Design review of a nanobody against an Aeropyrum prenyl diphosphate synthase

An arginine stands out at this site, sharing a helix with a nearby glutamate and aspartate. It belongs to the target, tritrans,polycis-undecaprenyl-diphosphate synthase (geranylgeranyl-diphosphate specific) from Aeropyrum. The binder is a nanobody of 119 residues. All structures and binding effects here are computed, and none has been checked by experiment.

Target sequence: MGQPRAIGIIPDGNRRWASLRGENLYIAYYTGYRNVKRILTYIRDFYPAIRSVYLYVLSRDNCSKRSRAELSILYRIMRRSIERDIAEIEKGGASLVIVGDINHPNLPDNIRESLAPYHFDMYLKKGSLPDGRRVVAGLCYDPFWEIEHYTPKTLPSRLLDEIDLVIRTGGEKRLSSFFPLLTRYAELYFIDKLWPDFTREDLDRAVQWFSTRRRPMGR

Starting nanobody: QVQLQESGGGLVQAGGSLRLSCAASGITFNNYIMAWYRQTPGKQRERIAIIHNNGTTGYVDSVKGRFTISRDDAKNTMYLQMNSLIPEDTAVYYCNLFIVRGYSSENFWGRGTQVTVSS

The predicted pose of the binder on its target:
């Protein structure tokens, strides 16, 4: 078996990373954001066979239950970087696909407006998903929201690539509602490192570990 | 023991070409990745090209389209064909082999070969 065609990343541990170092929450999320960019560039350059990278940016529970102060920090980082990040993804030959409740009342209008053209619903309306490589971001995502918002034939989880490998940092050994319909046969790579400490070598290790797995896929 | 030996470095004029070779011995594993790194003075060693076990290749943007990594499994030799060389390609080039053993990994390195591109 070769490399994964689709990987999922749950970049957990940013808040704990900052707490252990006495850093504020802005530093925690900014450092985590910078590491996401570094890892995406690394995959683009050295793993061209990986067609889809899924990122758990925010669950729907995060959007509903986290404090306004914490959410405003996350949204400030996103607002400062959104246009540049999209341009970098497209320059690299990939397309951004946002999956989740983009109309959630706690999502600021300016973020919603900037991301709406890249939302799964807009691609569906245009009649096709982007060809080629994809960066799929879960933003205010929940699987019950997905099932309730779409028909069985139009679900993001029906139409997007199944995830072959999930990498979760931060020590927890669970999916936390990360695309459960896309992870049915995924190999699960749980690592104790906190997301800001996750390295490019850790990614190499996870992908090579995947290549050693025997995958009967239901047999 | 895994041993890696680079060859093919040297001085070349801008616009020219070089082909680097990396002879590998002592490999008893089926699952490994081979790569080329380079290092300029005062900078960290950087990966520039990779060849995966299934033959898929990848490159950093600065060399994409100019450099080609390849492997001859019968000879246990990896190559880097470097075309359209520019002075910024001047560096020590290292052959690398990377393997995973369970949840750990191991890197093997060659001694490096100097490439100097003059204007």
């Amino acid at each position: 078996m070769g490399q994964p065609r689709a990987i999922g990343i749950i970049p957990d541990g940013n808040r704990r990373w900052a707490s252990l170092r006495g850093e504020n929450l802005y530093i925690a999320y900014y450092t985590g954001y910078r590491n996401v960019k570094r890892i995406l560039t690394y995959i683009r350059d050295f793993y061209p066979a990986i067609r889809s990278v899924y990122l758990y940016v925010l669950s729907r529970d995060n959007c509903s239950k986290r404090s306004r102060a914490e959410l405003s920090i996350l949204y400030r980082i996103m607002r400062r970087s959104i246009e540049r990040d999209i341009a970098e993804i497209e320059k690299g030959g990939a397309s951004l696909v946002i999956v989740g409740d983009i109309n959630h009342p706690n999502l600021p209008d300016n973020i919603r407006e900037s991301l709406a053209p890249y939302h799964f619903d807009m691609y569906l309306k245009k009649g096709s998903l982007p060809d080629g490589r994809r960066v799929v971001a879960g933003l205010c995502y929940d699987p019950f929201w997905e099932i309730e918002h779409y028909t069985p034939k139009t679900l993001p989880s029906r139409l997007l690539d199944e995830i072959d490998l999930v990498i979760r940092t931060g020590g927890e050994k669970r999916l936390s509602s990360f695309f459960p319909l896309l992870t049915r046969y995924a190999e699960l790579y749980f690592i104790d490192k906190l997301w800001p400490d996750f390295t490019r070598e850790d990614l190499d290790r996870a992908v090579q570990w995947f290549s050693t797995r025997r995958r009967p896929m239901g047999r | 023991q895994v041993q890696l030996q680079e060859s093919g470095g040297g001085l070349v004029q801008a616009g020219g070409s070089l082909r680097l070779s990396c002879a590998a011995s002592g490999i008893t594993f089926n699952n490994y990745i081979m790569a080329w790194y380079r290092q300029t003075p005062g900078k960290q060693r950087e990966r520039i090209a990779i060849i995966h076990n299934n033959g898929t290749t990848g490159y950093v943007d600065s060399v994409k389209g100019r450099f080609t990594i390849s492997r001859d499994d019968a000879k246990n030799t990896m190559y880097l064909q470097m075309n359209s060389l520019i002075p910024e390609d001047t560096a020590v080039y290292y052959c690398n082999l990377f393997i995973v053993r369970g949840y750990s990994s191991e890197n093997f390195w060659g001694r490096g070969t100097q490439v100097t591109v003059s204007s």

Numbering runs sequentially along each chain and follows no antibody scheme. In the starting model, the binder's CDR3 covers that arginine, R205, with F98, V100 and S105. CDR2 and the framework residues R47 and D61 engage a second patch around target F46, while I33 in CDR1 rests against target Q208. Each mutant is built on the running best, initially this starting design.

1. Once S104D is introduced, the predicted interaction with the target weakens sharply. S104 in CDR3 only grazes target R205, and the mutant cannot be placed reliably on the target. An aspartate near an arginine might suggest a salt bridge, but there is no dependable structure to show one or to explain the loss. The serine stays.

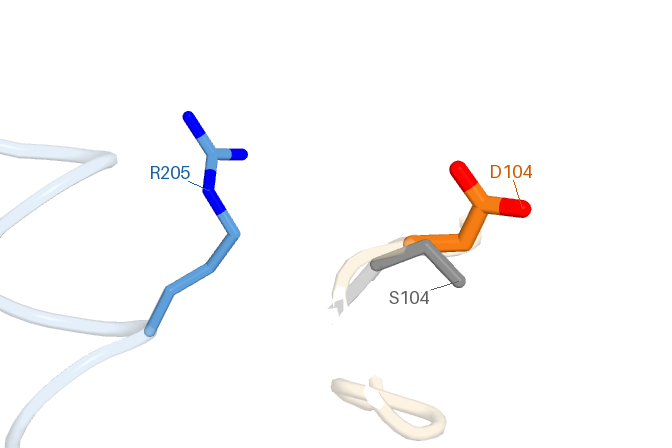
S104D beside target R205, with the old side chain in gray, the new one in orange and the target in blue. Here and below, any dashes link polar atoms that lie close in one sampled model; some don't hold up in repeat predictions, and the text doesn't count them.

2. If we introduce H52A+F98L, we see much looser predicted binding. H52 in CDR2 hydrogen-bonds to target Q3 and the F46 backbone and lies against Q3 and Y47; alanine keeps only the packing with Q3. In CDR3, L98 still meets target D204 and R205 but misses E201, which also loses its hydrogen bond from binder N107. Either smaller side chain could be responsible, and neither is kept.

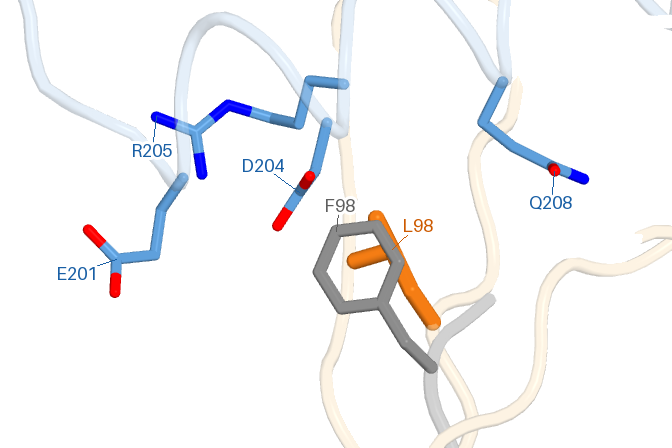
F98L with target E201, D204, R205 and Q208.

3. The F98Y mutant is set against the running best, and its predicted binding is far inferior. The binder's phenylalanine lies across target E201, D204 and R205, whereas the tyrosine version finds no trustworthy binding position. The added hydroxyl may be hard to accommodate against this helix. F98 stays.

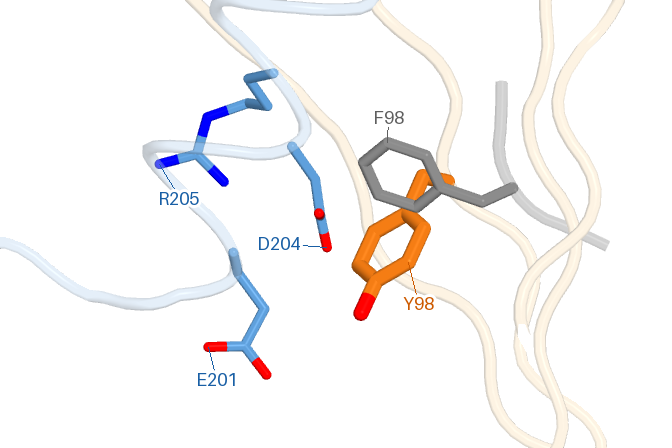
F98Y with target E201, D204 and R205.

4. With F29S+Y103Q in place, the modeled interaction strengthens. Position 29 in CDR1 has no consistent contact with the target before or after. In CDR3, Y103 touches target Y189 and W209, while glutamine keeps only Y189. Elsewhere, binder I33 gains contact with target D204. The nanobody may seat a little differently, but the contacts do not say which change helps. Both enter the running best.

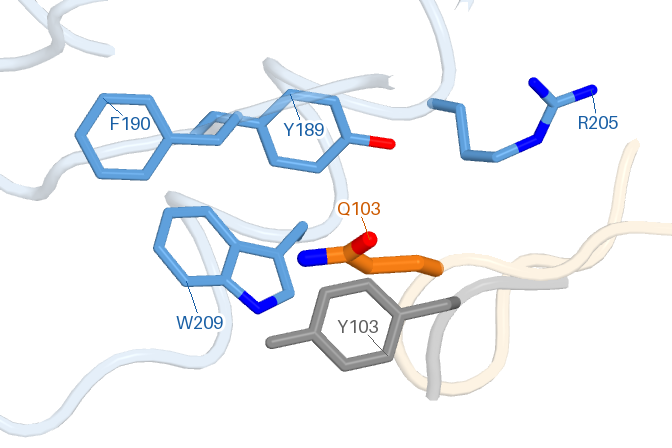
Y103Q with target Y189, F190, R205 and W209.

5. If we introduce S105R, we can expect much looser binding. S105 in CDR3 sits against target R205 and hydrogen-bonds to it, and the mutant yields no reliable complex. Arginine plausibly brings too much bulk and a like charge to a spot that suits a small hydroxyl group. The change is dropped.

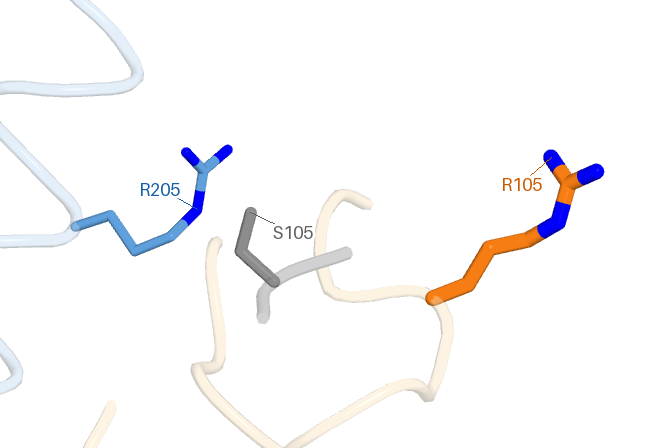
S105R near target R205, with the mutant laid onto the earlier design's pose.

6. Set against the running best, Q103R is superior in predicted binding. The binder's arginine keeps the glutamine's contact with target Y189 and adds a hydrogen bond to the backbone of F190, while binder N31 gains packing against target Q208. A long side chain tipped with hydrogen-bond donors seems well suited to reaching this strand. R103 is carried forward.

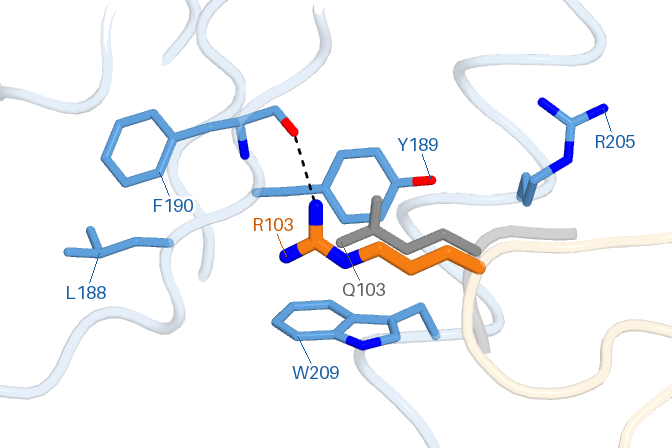
Q103R with target L188, Y189, F190, R205 and W209.

7. Once G58P+F98R is introduced, the computed interaction weakens greatly. G58 in CDR2 skims target D45, F46 and P48, and F98 rests on target E201 and D204. The mutant has no dependable placement, despite offering arginine to those acidic residues. Proline could distort the CDR2 backbone, or the loss of the ring could unseat CDR3; the two cannot be separated. Both are discarded.

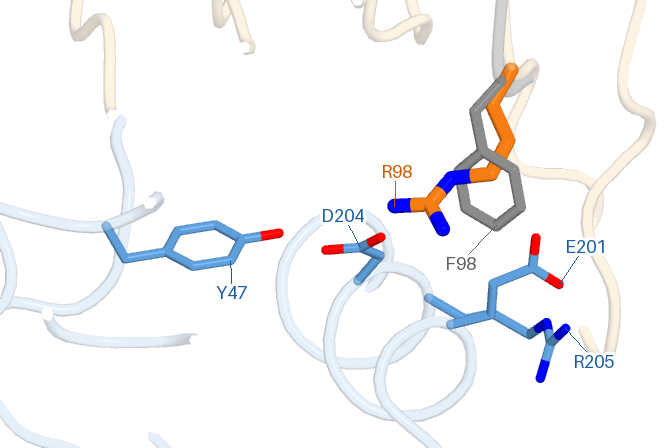
F98R with target Y47, E201, D204 and R205, the mutant laid onto the earlier design's pose.

8. If we introduce F98Y again, now alongside S29 and R103, predicted binding is much looser. This time there is a structure to inspect: the tyrosine hydrogen-bonds to the backbone of target E201 and still touches D204. However, its packing with E201 disappears, as does the contact between binder I33 and target D204. The new bond apparently does not repay the disturbed fit, so F98 remains.

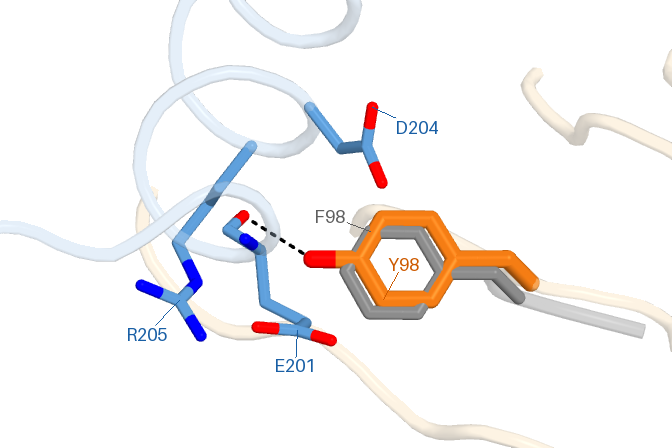
F98Y beside target E201, D204 and R205.

9. Compared with the running best, G102S+R103Q is far inferior in modeled binding. CDR3 position 102 only brushes target W209 as either glycine or serine. Q103 has no lasting target contact, giving up both Y189 and the bond to the F190 backbone. Undoing the gain of mutant 6 probably contributes, and serine may also restrict the loop, though it is not tested alone. Neither change is kept.

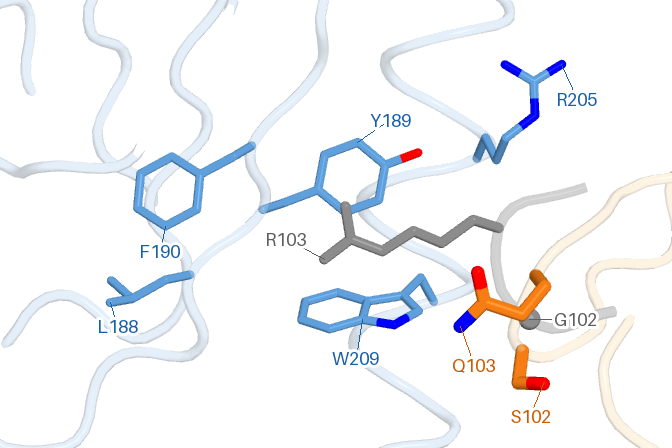
G102S+R103Q with target L188, Y189, F190, R205 and W209.

10. With I33N+F98L introduced, the predicted interaction becomes much weaker. I33 in CDR1 lies against target D204 and Q208, whereas the polar asparagine hardly reaches Q208. Binder L98 meets Q208 in place of E201 and D204, and binder N31 loses its hydrogen bonds and packing with Q208. The fit along the helix appears to loosen broadly, with neither change isolated as the cause. The running best stands.

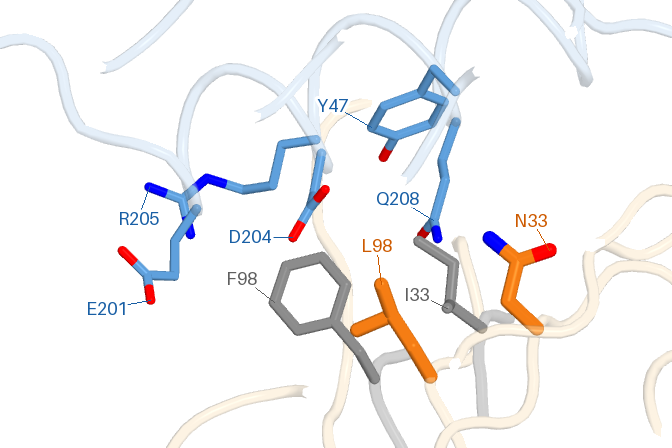
I33N+F98L with target Y47, E201, D204, R205 and Q208.

11. If we introduce N31S+N107W, the models show much looser binding. N31 in CDR1 hydrogen-bonds to target S211 and to the side chain and backbone of Q208, and also lies against Q208 and T212. The shorter serine retains only a bond to Q208. In CDR3, tryptophan trades N107's hydrogen bond to target E201 for packing against E201 and D204, while binder I33 loses D204. Added bulk seems a poor exchange for these polar contacts, and the pair is dropped.

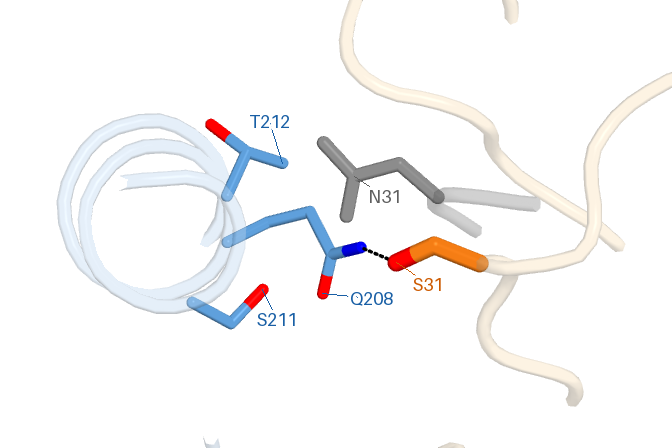
N31S with target Q208, S211 and T212.

12. The R103I mutant is set against the running best, and its computed binding is inferior. Isoleucine loses target Y189 and the bond to the F190 backbone, making only glancing contact with R205. Binder N31 also loses part of its hold on target Q208 and its bond to S211. A short, branched side chain with no donor presumably cannot do the arginine's work at the strand. R103 stays.

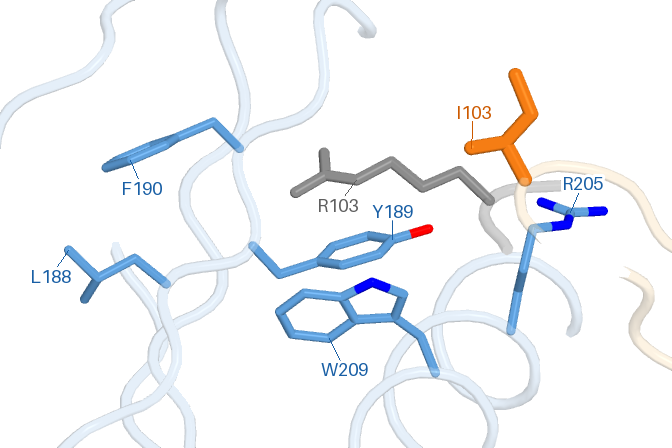
R103I with target L188, Y189, F190, R205 and W209.

13. Once I50V+T56V is introduced in CDR2, the predicted interaction strengthens. V50 preserves the isoleucine's contact with target F46. T56 scarcely meets target P48 and A49, but valine, with a methyl in place of the hydroxyl, settles against both. That nonpolar match is a plausible source of the gain, though neither change is tested alone. Binder K64 loses a salt bridge to target D45, but also a close approach to the like-charged R44. Both changes join the running best.

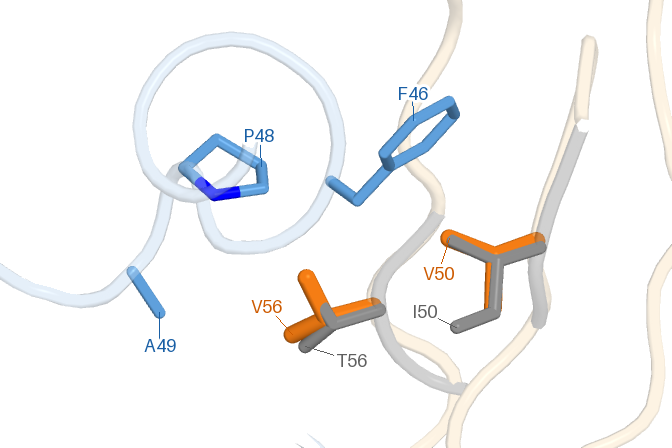
I50V+T56V with target F46, P48 and A49.

14. If we introduce Y32F, predicted binding holds about steady. This CDR1 residue makes only marginal contact with target Q208 with or without its hydroxyl, which suggests that the group adds little to the interface. The running best keeps Y32.

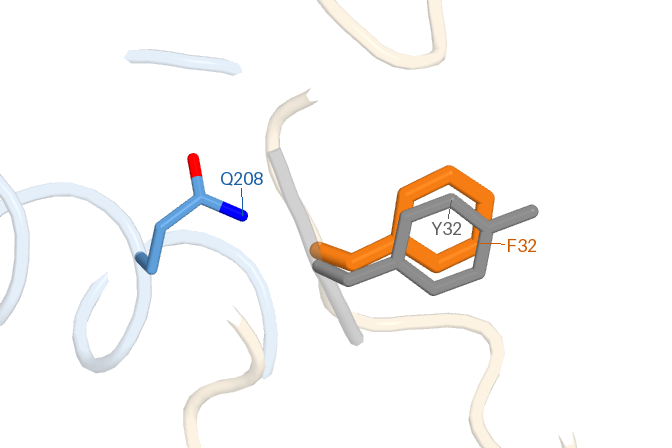
Y32F beside target Q208.

15. Against the running best, G58T proves far inferior in predicted binding. Where the CDR2 glycine lightly touches target D45, F46 and P48, threonine presses against F46 and P48. Meanwhile binder V56 loses P48 and A49, and binder H52 loses its packing with target Q3. The added side chain probably props its neighbors away from the surface, so G58 stays.

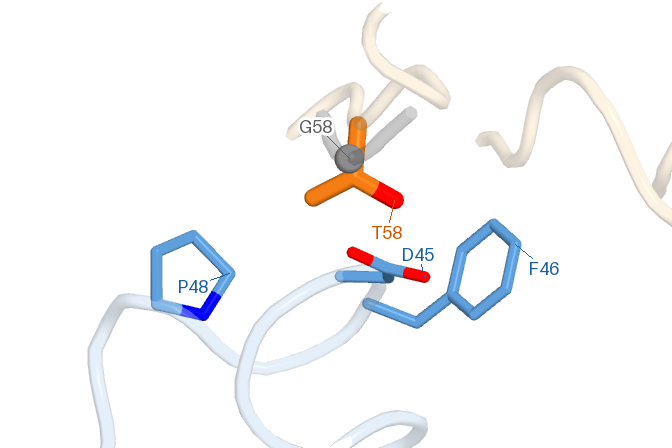
G58T with target D45, F46 and P48.

The best design overall is mutant 13, which carries F29S+I50V+T56V+Y103R relative to the start. It is predicted to bind far better than the starting nanobody, and its interface is modeled with confidence.

Final nanobody: QVQLQESGGGLVQAGGSLRLSCAASGITSNNYIMAWYRQTPGKQRERIAVIHNNGVTGYVDSVKGRFTISRDDAKNTMYLQMNSLIPEDTAVYYCNLFIVRGRSSENFWGRGTQVTVSS

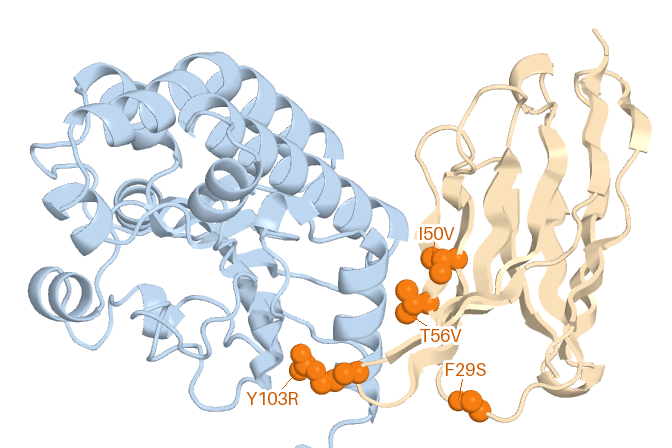
The whole final complex, with the target in pale blue, the binder in pale orange and the side chains that differ from the start as orange spheres.

Along the target helix from E201 to T212, the predictions favor nonpolar packing bordered by compact hydrogen-bonding residues. Binder I33, F98 and V100 supply the packing, while N31, S105 and N107 bond to target Q208, R205 and E201 respectively. At the target's Y189 and F190 strand, they favor a long donor at binder position 103, where arginine outperforms glutamine and isoleucine.

Around target F46, the favored design has valines at binder positions 50 and 56, a hydrogen-bonding histidine at 52 and glycine at 58. It also keeps salt bridges from binder R47 and D61 to target D204 and R44, and a backbone hydrogen bond from binder Y59 to target D45, although no mutant probes these.

The predictions argue against replacing binder F98, since tyrosine alone is costly, as is every pair containing leucine or arginine there. They also disfavor aspartate at 104, arginine at 105 and threonine at 58. On this modeled surface, a new contact is worth little if it displaces those around it.